Binder variants against a lipocalin-like domain-containing protein

Target, a lipocalin-like domain-containing protein from Flavobacteriales: MKKLALLFAGLSLFVATGCNDDDNDTQEFPIVGLWQPIKEVVTTVPVSGSGVSDEITYNDCQKQSRWRFDEGSSGKRNNVEESPNPGQCDTVFERPFTYTYNKSDKRVEIKYQGIATPDKGKVTTLNDTTLNLTIEDTTDPNEYHSVTYTLKRIPQ

Starting minibinder: GLSKKQLVQDIERKIRRQRRAGLISITKDGEVIVDVKKSGVSKETARTINEKFTYALKELKDPNLTHEKALEPYAIVYEGFKIIMEAQ

Co-folded model of the target and the binder:
């Protein structure tokens, strides 16, 4: 699973190595905010083979989707897709959620209302413009599967 | 409009989301089964989705799939996904 090593915990190593000699280079950016998804990378790694990654660049309908992380560990996600009628966008998924985010290990868990199984994963990038969020699925012992979402902060 | 690649990718994402949530399953013979209890759809609606999703996924396995032929599978899965998500 060498591709998991490319999780190189992004900014986490820089935060962990911060020293006390710099007056404000330990800038932490909140996950709280309104975010626009722009693409995803789907990764599948069978236990006995090479991993495959496939990038999906979102279209104009999909870019209307929103991830909102609120203070107090709540939020909402809506997914917008192109309908079978070309050029028409519809909301196909809209759910409030609760979440946890541990800044020390970058672990995240998202629990959508009405869906029993939480999404679990890691924040691999978080700055003032960009959130890369990897949601992992290891429920199949023969296959690792993940989706890494790239999200752009919408200025409030 | 969506390209053939985008149509297929979107179908696969919707199927995966429903499977991971336990709302549908796929047998080793490729038949789709909606979980009536978890999804909240009626038994009649579930039977319709079972048949349509099974057909759609079979069409996607055709190595000669064209953009034209991908449109119906896309619409089938799009509509079934909305029905299942709204029933919860």
């Amino acid at each position: 699973m060498k591709k998991l090593a490319l999780l190189f915990a992004g900014l986490s190593l820089f935060v962990a190595t911060g020293c006390n000699d710099d007056d404000n280079d330990t800038q932490e950016f909140p996950i709280v905010g309104l975010w626009q998804p722009i693409k995803e990378v789907v990764t599948t790694v069978p236990v006995s083979g090479s991993g495959v990654s496939d990038e999906i660049t979102y279209n104009d309908c999909q870019k209307q989707s929103r991830w909102r992380f609120d203070e107090g560990s709540s939020g909402k996600r809506n997914n917008v897709e192109e309908s079978p009628n070309p050029g028409q966008c519809d909301t196909v998924f809209e759910r409030p959620f609760t979440y946890t985010y541990n800044k020390s290990d970058k672990r995240v868990e998202i629990k959508y209302q009405g869906i029993a199984t939480p999404d679990k994963g890691k924040v691999t990038t978080l700055n003032d413009t960009t959130l890369n969020l990897t949601i992992e699925d290891t429920t199949d012992p023969n296959e690792y599967h993940s989706v890494t979402y790239t999200l752009k902060r919408i200025p409030q | 409009g969506l390209s053939k690649k985008q149509l297929v990718q979107d179908i696969e994402r919707k199927i995966r989301r429903q499977r991971r949530a336990g709302l549908i399953s796929i047998t080793k013979d490729g038949e789709v089964i909606v979980d009536v209890k978890k999804s909240g759809v009626s038994k009649e609606t579930a039977r319709t989705i079972n048949e349509k999703f099974t057909y759609a996924l079979k069409e996607l396995k055709d190595p000669n799939l064209t953009h034209e032929k991908a449109l119906e599978p896309y619409a089938i899965v799009y509509e079934g996904f909305k029905i299942i998500m709204e029933a919860q």

All structures and effects on binding were predicted by computer, and none was measured.

Candidate 1. In the model, changing Gly1 to Arg rendered the binder no more or less sticky toward the target. Gly1, in the loop at the binder's N-terminus, had used its backbone to hydrogen-bond with target Glu82. Arg1 only grazed that glutamate, and the neighbouring binder Leu2 stopped resting against it. A positive charge near an acidic residue thus produced no salt bridge, while the lost contacts seemed to cost little. The starting design remained the incumbent, the best design so far and the base for further edits.

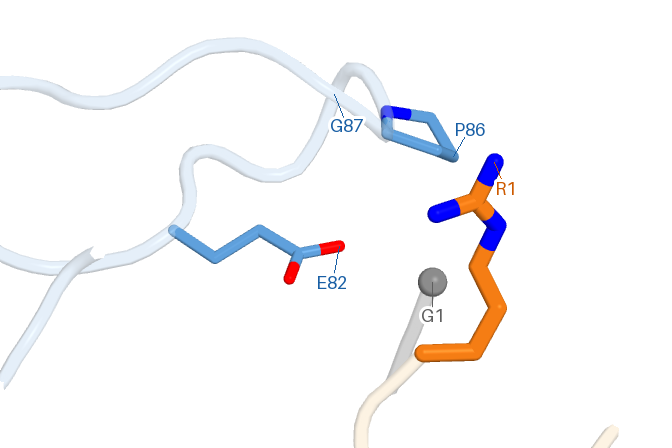
Gly1 to Arg, with the old side chain in gray, the new one in orange, and target Glu82, Pro86 and Gly87 in blue. Throughout, dashed lines are the polar contacts of just the one model drawn; the text counts only contacts that most of the models share.

Candidate 2. With Glu79 to Lys, predicted binding came out about equal to the incumbent's. Glu79, on binder helix 3, had only brushed target Pro84, and Lys79 made no lasting contact with the target. The position probably lay too far toward the edge of the interface for a charge reversal to matter. The edit was not kept.

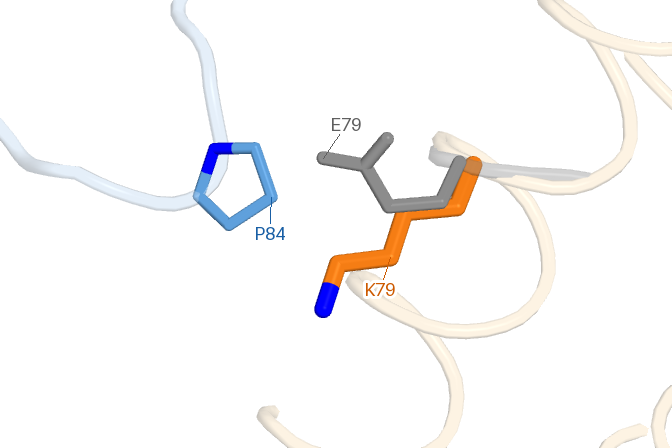
Glu79 to Lys, shown with target Pro84.

Candidate 3. With Tyr78 to Met included, the binder was predicted to underperform the incumbent by a wide margin. Tyr78, on helix 3, had lain against target Ser83, Pro84, Asp90 and Val92 and hydrogen-bonded to Asp90. The methionine variant could not be placed on the target with confidence, so there were no new contacts to interpret. A slender, flexible side chain was plausibly a poor substitute for a broad, rigid ring on this surface. Tyr78 stayed.

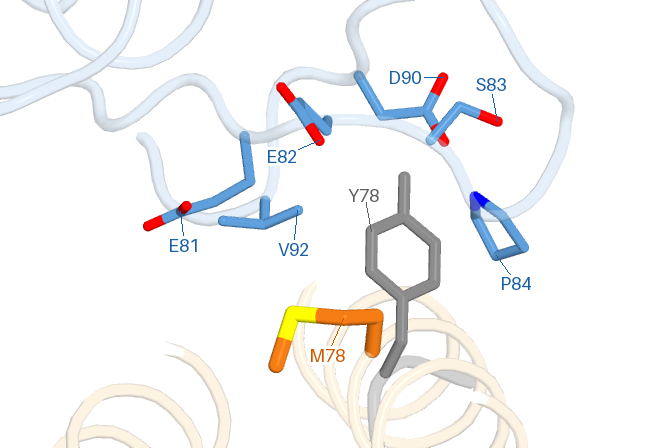
Tyr78 to Met, shown with target Ser83, Pro84, Asp90 and Val92.

Candidate 4. With Tyr78 to Ser in place, computed binding was far weaker than for the incumbent. Ser78 made only glancing contact with target Glu82 and Pro84, replacing neither the ring's packing nor its bond to Asp90. Elsewhere, binder Gly1 lost its hydrogen bond to target Glu82, and binder Tyr74 switched from the backbone of Glu82 to its side chain. Binder Arg16 gained contact with target Val42 but lost its bond to His145. Serine retained a hydroxyl yet was apparently much too small to fill the site, and the edit was dropped.

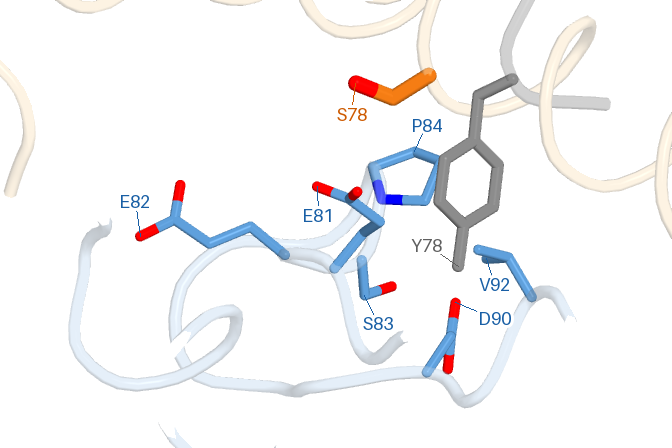
Tyr78 to Ser, shown with target Glu82, Pro84, Asp90 and Val92.

Candidate 5. Changing Asp10 to Asn rendered the modelled binder stickier toward the target. Asp10, on helix 1, had hydrogen-bonded to target Gln62 while holding its negative charge near target Glu81. Asn10, similar in shape but neutral, preserved the bond without that repulsion, which was the likeliest source of the gain. At the binder's C-terminus, Gln88 also came to rest against target Arg95. This candidate became the incumbent.

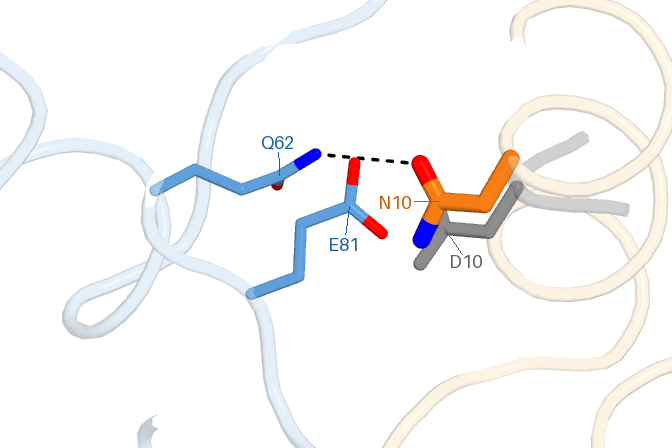
Asp10 to Asn, shown with target Gln62 and Glu81.

Candidate 6. With Arg20 to Asp, predicted binding came out weaker than for the incumbent. Arg20, on helix 1, had formed salt bridges with target Asp119 and Asp137, lain along Asp137, and made hydrogen bonds to Thr117 and the backbone of Pro118. Asp20 gave these up and set a negative charge beside Asp137. Turning attraction into repulsion at this acidic patch probably outweighed a new contact between binder Arg13 and target Glu40. Arg20 was retained.

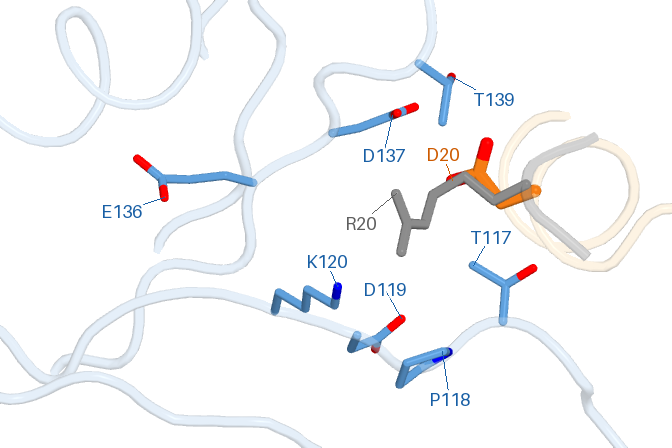
Arg20 to Asp, shown with target Thr117, Pro118, Asp119 and Asp137.

Candidate 7. Once Gln88 to Asn was included, the binder was expected to outbind the incumbent. Gln88, in the C-terminal loop, had simply leaned on target Arg95, whereas Asn88 hydrogen-bonded to it. Shortening the side chain by a methylene may have placed the amide better for a polar interaction. The edit was carried forward alongside Asn10.

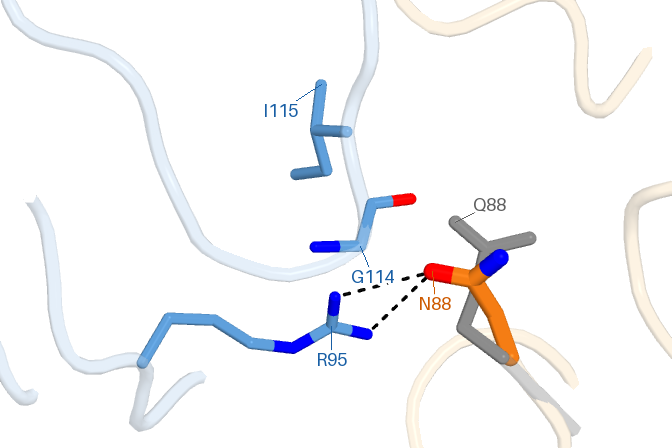
Gln88 to Asn, shown with target Arg95, Gly114 and Ile115.

Candidate 8. With Arg17 to Leu in place, modelled binding was about the same as for the incumbent. Arg17, on helix 1, had mixed surroundings, forming a salt bridge with target Asp119 while sitting near the positive charge of target Arg77. Leu17 shed both interactions and settled against target Phe93. Binder Asn10 also gained contact with target Glu81, while binder Lys82 came away from target Val92. The gains and losses appeared to cancel, and the incumbent stood.

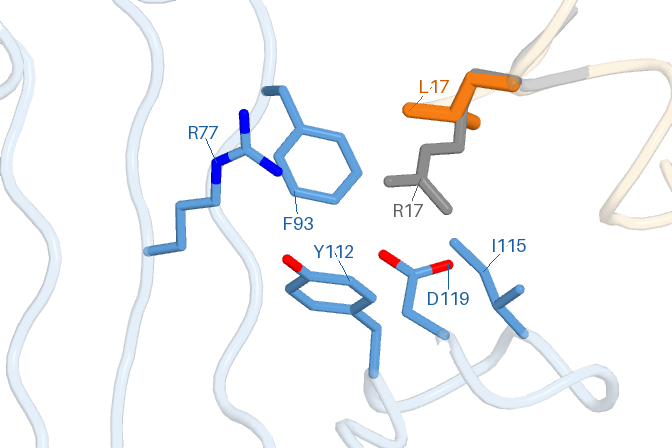
Arg17 to Leu, shown with target Arg77, Phe93 and Asp119.

Candidate 9. In the prediction, Phe81 to Leu rendered the binder far less sticky toward the target. Phe81, on helix 3, had pressed against target Val92 and Phe93, a hydrophobic stretch of strand, but Leu81 found no stable partner. Binder Lys82 also lost contact with Val92, and binder Arg17 lost its salt bridge to target Asp119, although binder Arg13 gained packing against target Glu40. Hydrophobicity alone seemed insufficient here without the reach and flat face of the ring. Phe81 stayed.

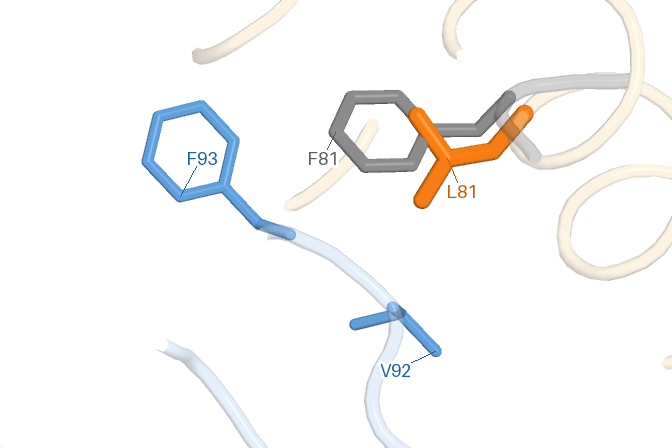
Phe81 to Leu, shown with target Val92 and Phe93.

Candidate 10. With Tyr78 to Phe, computed binding came out about equal to the incumbent's. Removing the hydroxyl ended the hydrogen bond to target Asp90, but the ring still covered Ser83, Pro84 and Val92 and also lay against Glu82 and Asp90. Set beside the large losses with methionine and serine, this suggested that the aromatic ring supplied most of the value of position 78 and that the hydroxyl was dispensable. The incumbent kept its tyrosine.

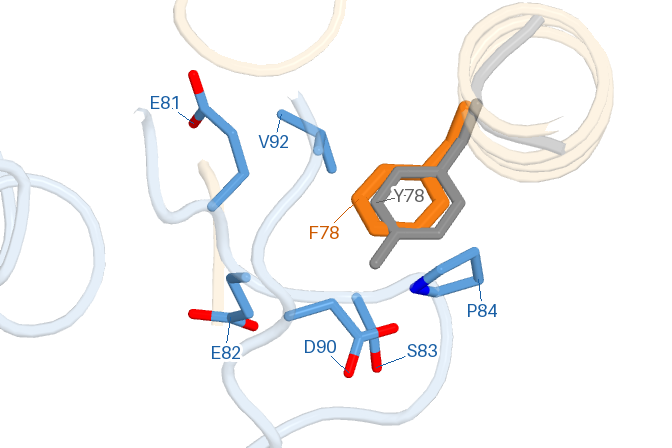
Tyr78 to Phe, shown with target Glu82, Ser83, Pro84, Asp90 and Val92.

Candidate 11. With Tyr74 to Met included, the binder was predicted to fall far short of the incumbent. Tyr74, a turn before Tyr78 on helix 3, had hydrogen-bonded to the backbone of target Glu82 and rested on Pro84. The variant gave no reliable bound arrangement, so any explanation had to come from the old contacts. Aromatic rings stack well on proline, and methionine offered neither a ring nor a hydroxyl, but this edit could not show which mattered more. It was discarded.

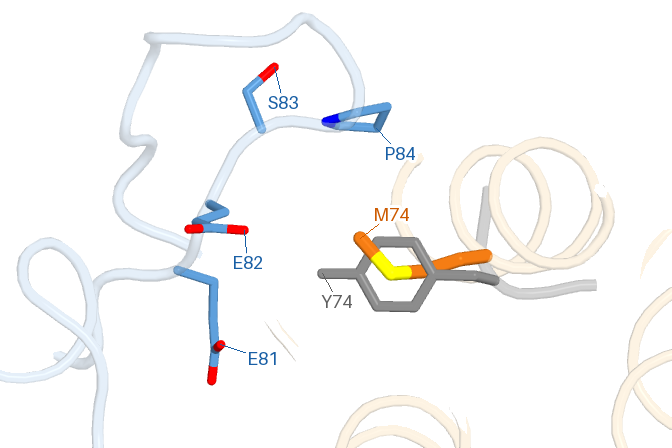
Tyr74 to Met, shown with target Glu81, Glu82, Ser83 and Pro84.

Candidate 12. With Tyr78 to Lys in place, predicted binding was far weaker than for the incumbent. Lys78 formed a salt bridge with target Asp90 and a hydrogen bond to the backbone of Glu82, but the packing against Ser83, Pro84 and Val92 was gone. Binder Gly1 and Leu2 let go of target Glu82, and binder Arg13 lost its salt bridge to target Glu81, while binder Asn88 gained packing against target Arg95. Even well-matched polar contacts apparently could not replace an aromatic ring at this position. The edit was not kept.

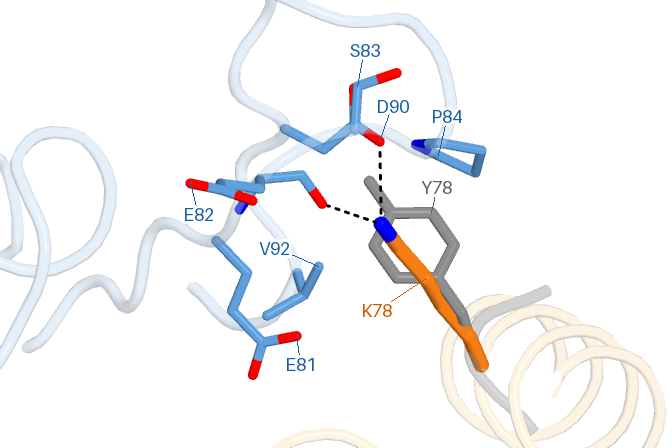
Tyr78 to Lys, shown with target Glu82, Ser83, Pro84, Asp90 and Val92.

Candidate 13. Changing Arg13 to Tyr rendered the modelled binder less sticky toward the target. Arg13, on helix 1, had formed salt bridges with target Glu40 and Glu81. Tyr13 made a hydrogen bond to target Asn79 instead. A neutral hydroxyl was probably poor compensation for a positive charge held between acidic side chains, and Arg13 stayed.

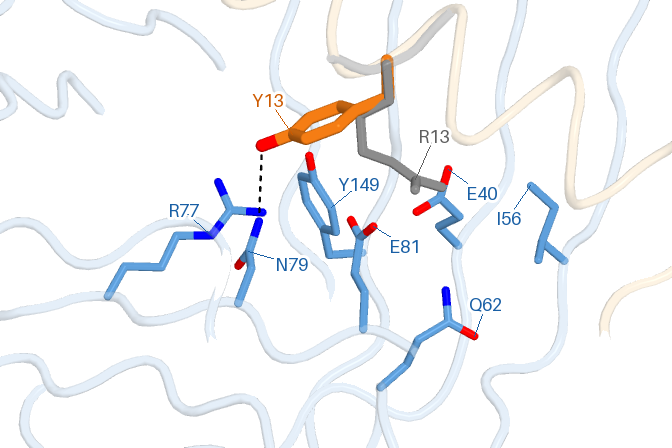
Arg13 to Tyr, shown with target Glu40, Asn79 and Glu81.

Candidate 14. With Glu86 to Asn, predicted binding came out stronger than for the incumbent. Glu86, on helix 3, had made no consistent contact with the target. Asn86 hydrogen-bonded to the backbone of target Val92 and, through its own backbone, to target Arg95. An amide can donate a hydrogen bond where a carboxylate cannot, which may explain why asparagine suited this strand. Contacts also shifted elsewhere, as binder Arg13 settled against target Glu40 and Ile56, and binder Lys14 against target Glu81. Salt bridges were lost from binder Lys5 to target Asp54 and from binder Arg16 to target Asp137 and Glu143, so the gain could not be assigned to any single contact. The candidate became the incumbent, carrying Asn10, Asn86 and Asn88.

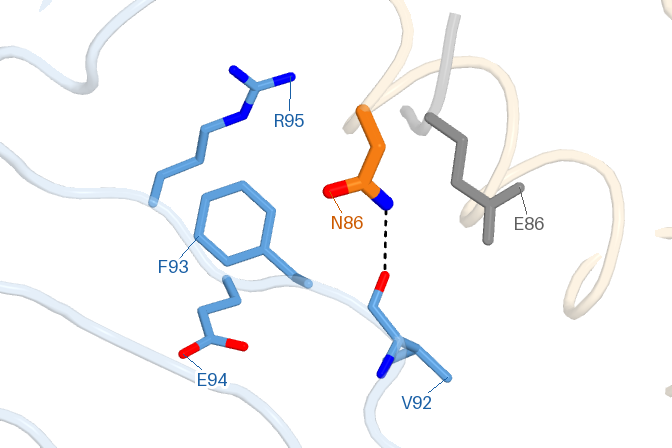
Glu86 to Asn, shown with target Val92, Phe93, Glu94 and Arg95.

Candidate 15. When Arg13 to Tyr was included in this new background, the binder was computed to underperform the incumbent severely. Here Arg13 had lain against target Glu40 and Ile56 in addition to pairing with Glu40 and Glu81. Tyr13 exchanged all of this for hydrogen bonds to target Arg77 and Tyr149. Binder Asn10 lost its bond to target Gln62, and binder Lys14 lost both its packing and its salt bridge with target Glu81, although the backbone of binder Met85 gained a bond to target Arg95. The penalty was larger than in candidate 13, perhaps because more of the helix 1 interface now depended on the arginine. The edit was dropped.

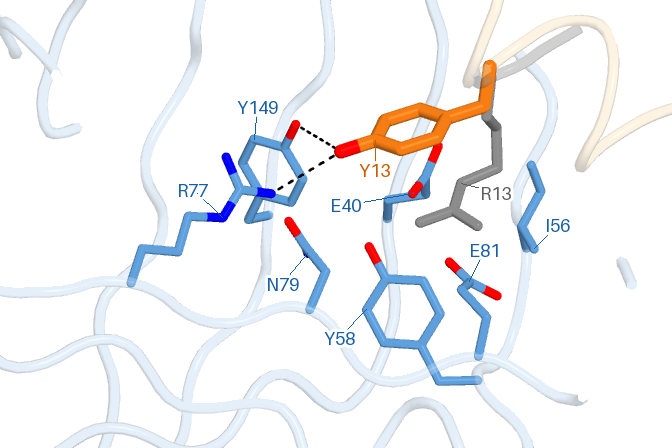
Arg13 to Tyr, shown with target Glu40, Ile56, Arg77, Glu81 and Tyr149.

Candidate 16. With Ala21 to His in place, modelled binding was about the same as for the incumbent. Ala21, on helix 1, had bonded through its backbone to target Thr117. His21 kept that bond, added hydrogen bonds to the Thr117 backbone and to Asp119, and lay against target Tyr112 and Ile115. Binder Arg17 also reached target Phe93. The richer contacts did not explain the unchanged outcome, and Ala21 was retained.

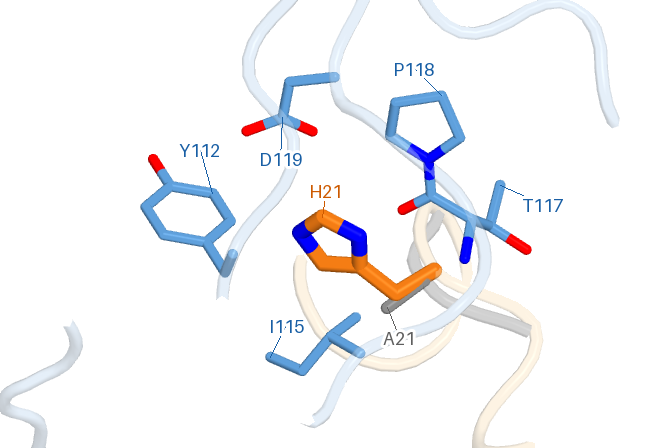
Ala21 to His, shown with target Tyr112, Ile115, Thr117 and Asp119.

The best design overall was candidate 14, which combined Asp10 to Asn, Glu86 to Asn and Gln88 to Asn. It was predicted to bind far better than the starting design, and its interface was modelled with confidence.

Final sequence: GLSKKQLVQNIERKIRRQRRAGLISITKDGEVIVDVKKSGVSKETARTINEKFTYALKELKDPNLTHEKALEPYAIVYEGFKIIMNAN

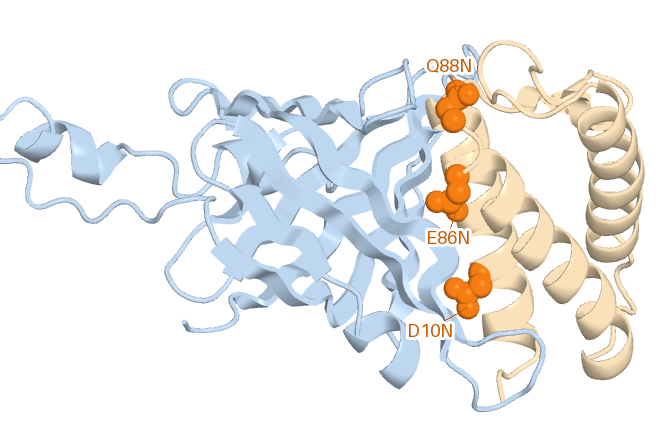
The whole final complex, with the target in pale blue, the binder in pale orange, and the side chains that differ from the start as orange spheres.

Against this target, the predictions favored aromatic side chains along binder helix 3, with Tyr74 on target Pro84, Tyr or Phe at position 78 across Pro84 and Val92, and Phe81 by Val92. Every non-aromatic replacement tried at these positions brought a large predicted loss, whether it was hydrophobic, small or able to form a salt bridge. On helix 1, they favored positive charge facing the target's acidic residues, with Arg13 between Glu40 and Glu81, and Arg20 by Asp119 and Asp137.

They also favored short, neutral amides at binder positions 10, 86 and 88, where asparagine could hydrogen-bond to target Gln62 or around Val92 and Arg95. The edits tried at binder positions 1, 17, 21 and 79 made little predicted difference, even where they added contacts. By these predictions, the things to avoid were losing a ring at 74, 78 or 81, trading the charge of Arg13 for tyrosine's hydrogen bonds, and placing an acidic side chain at 10 or 20 beside the target's own carboxylates.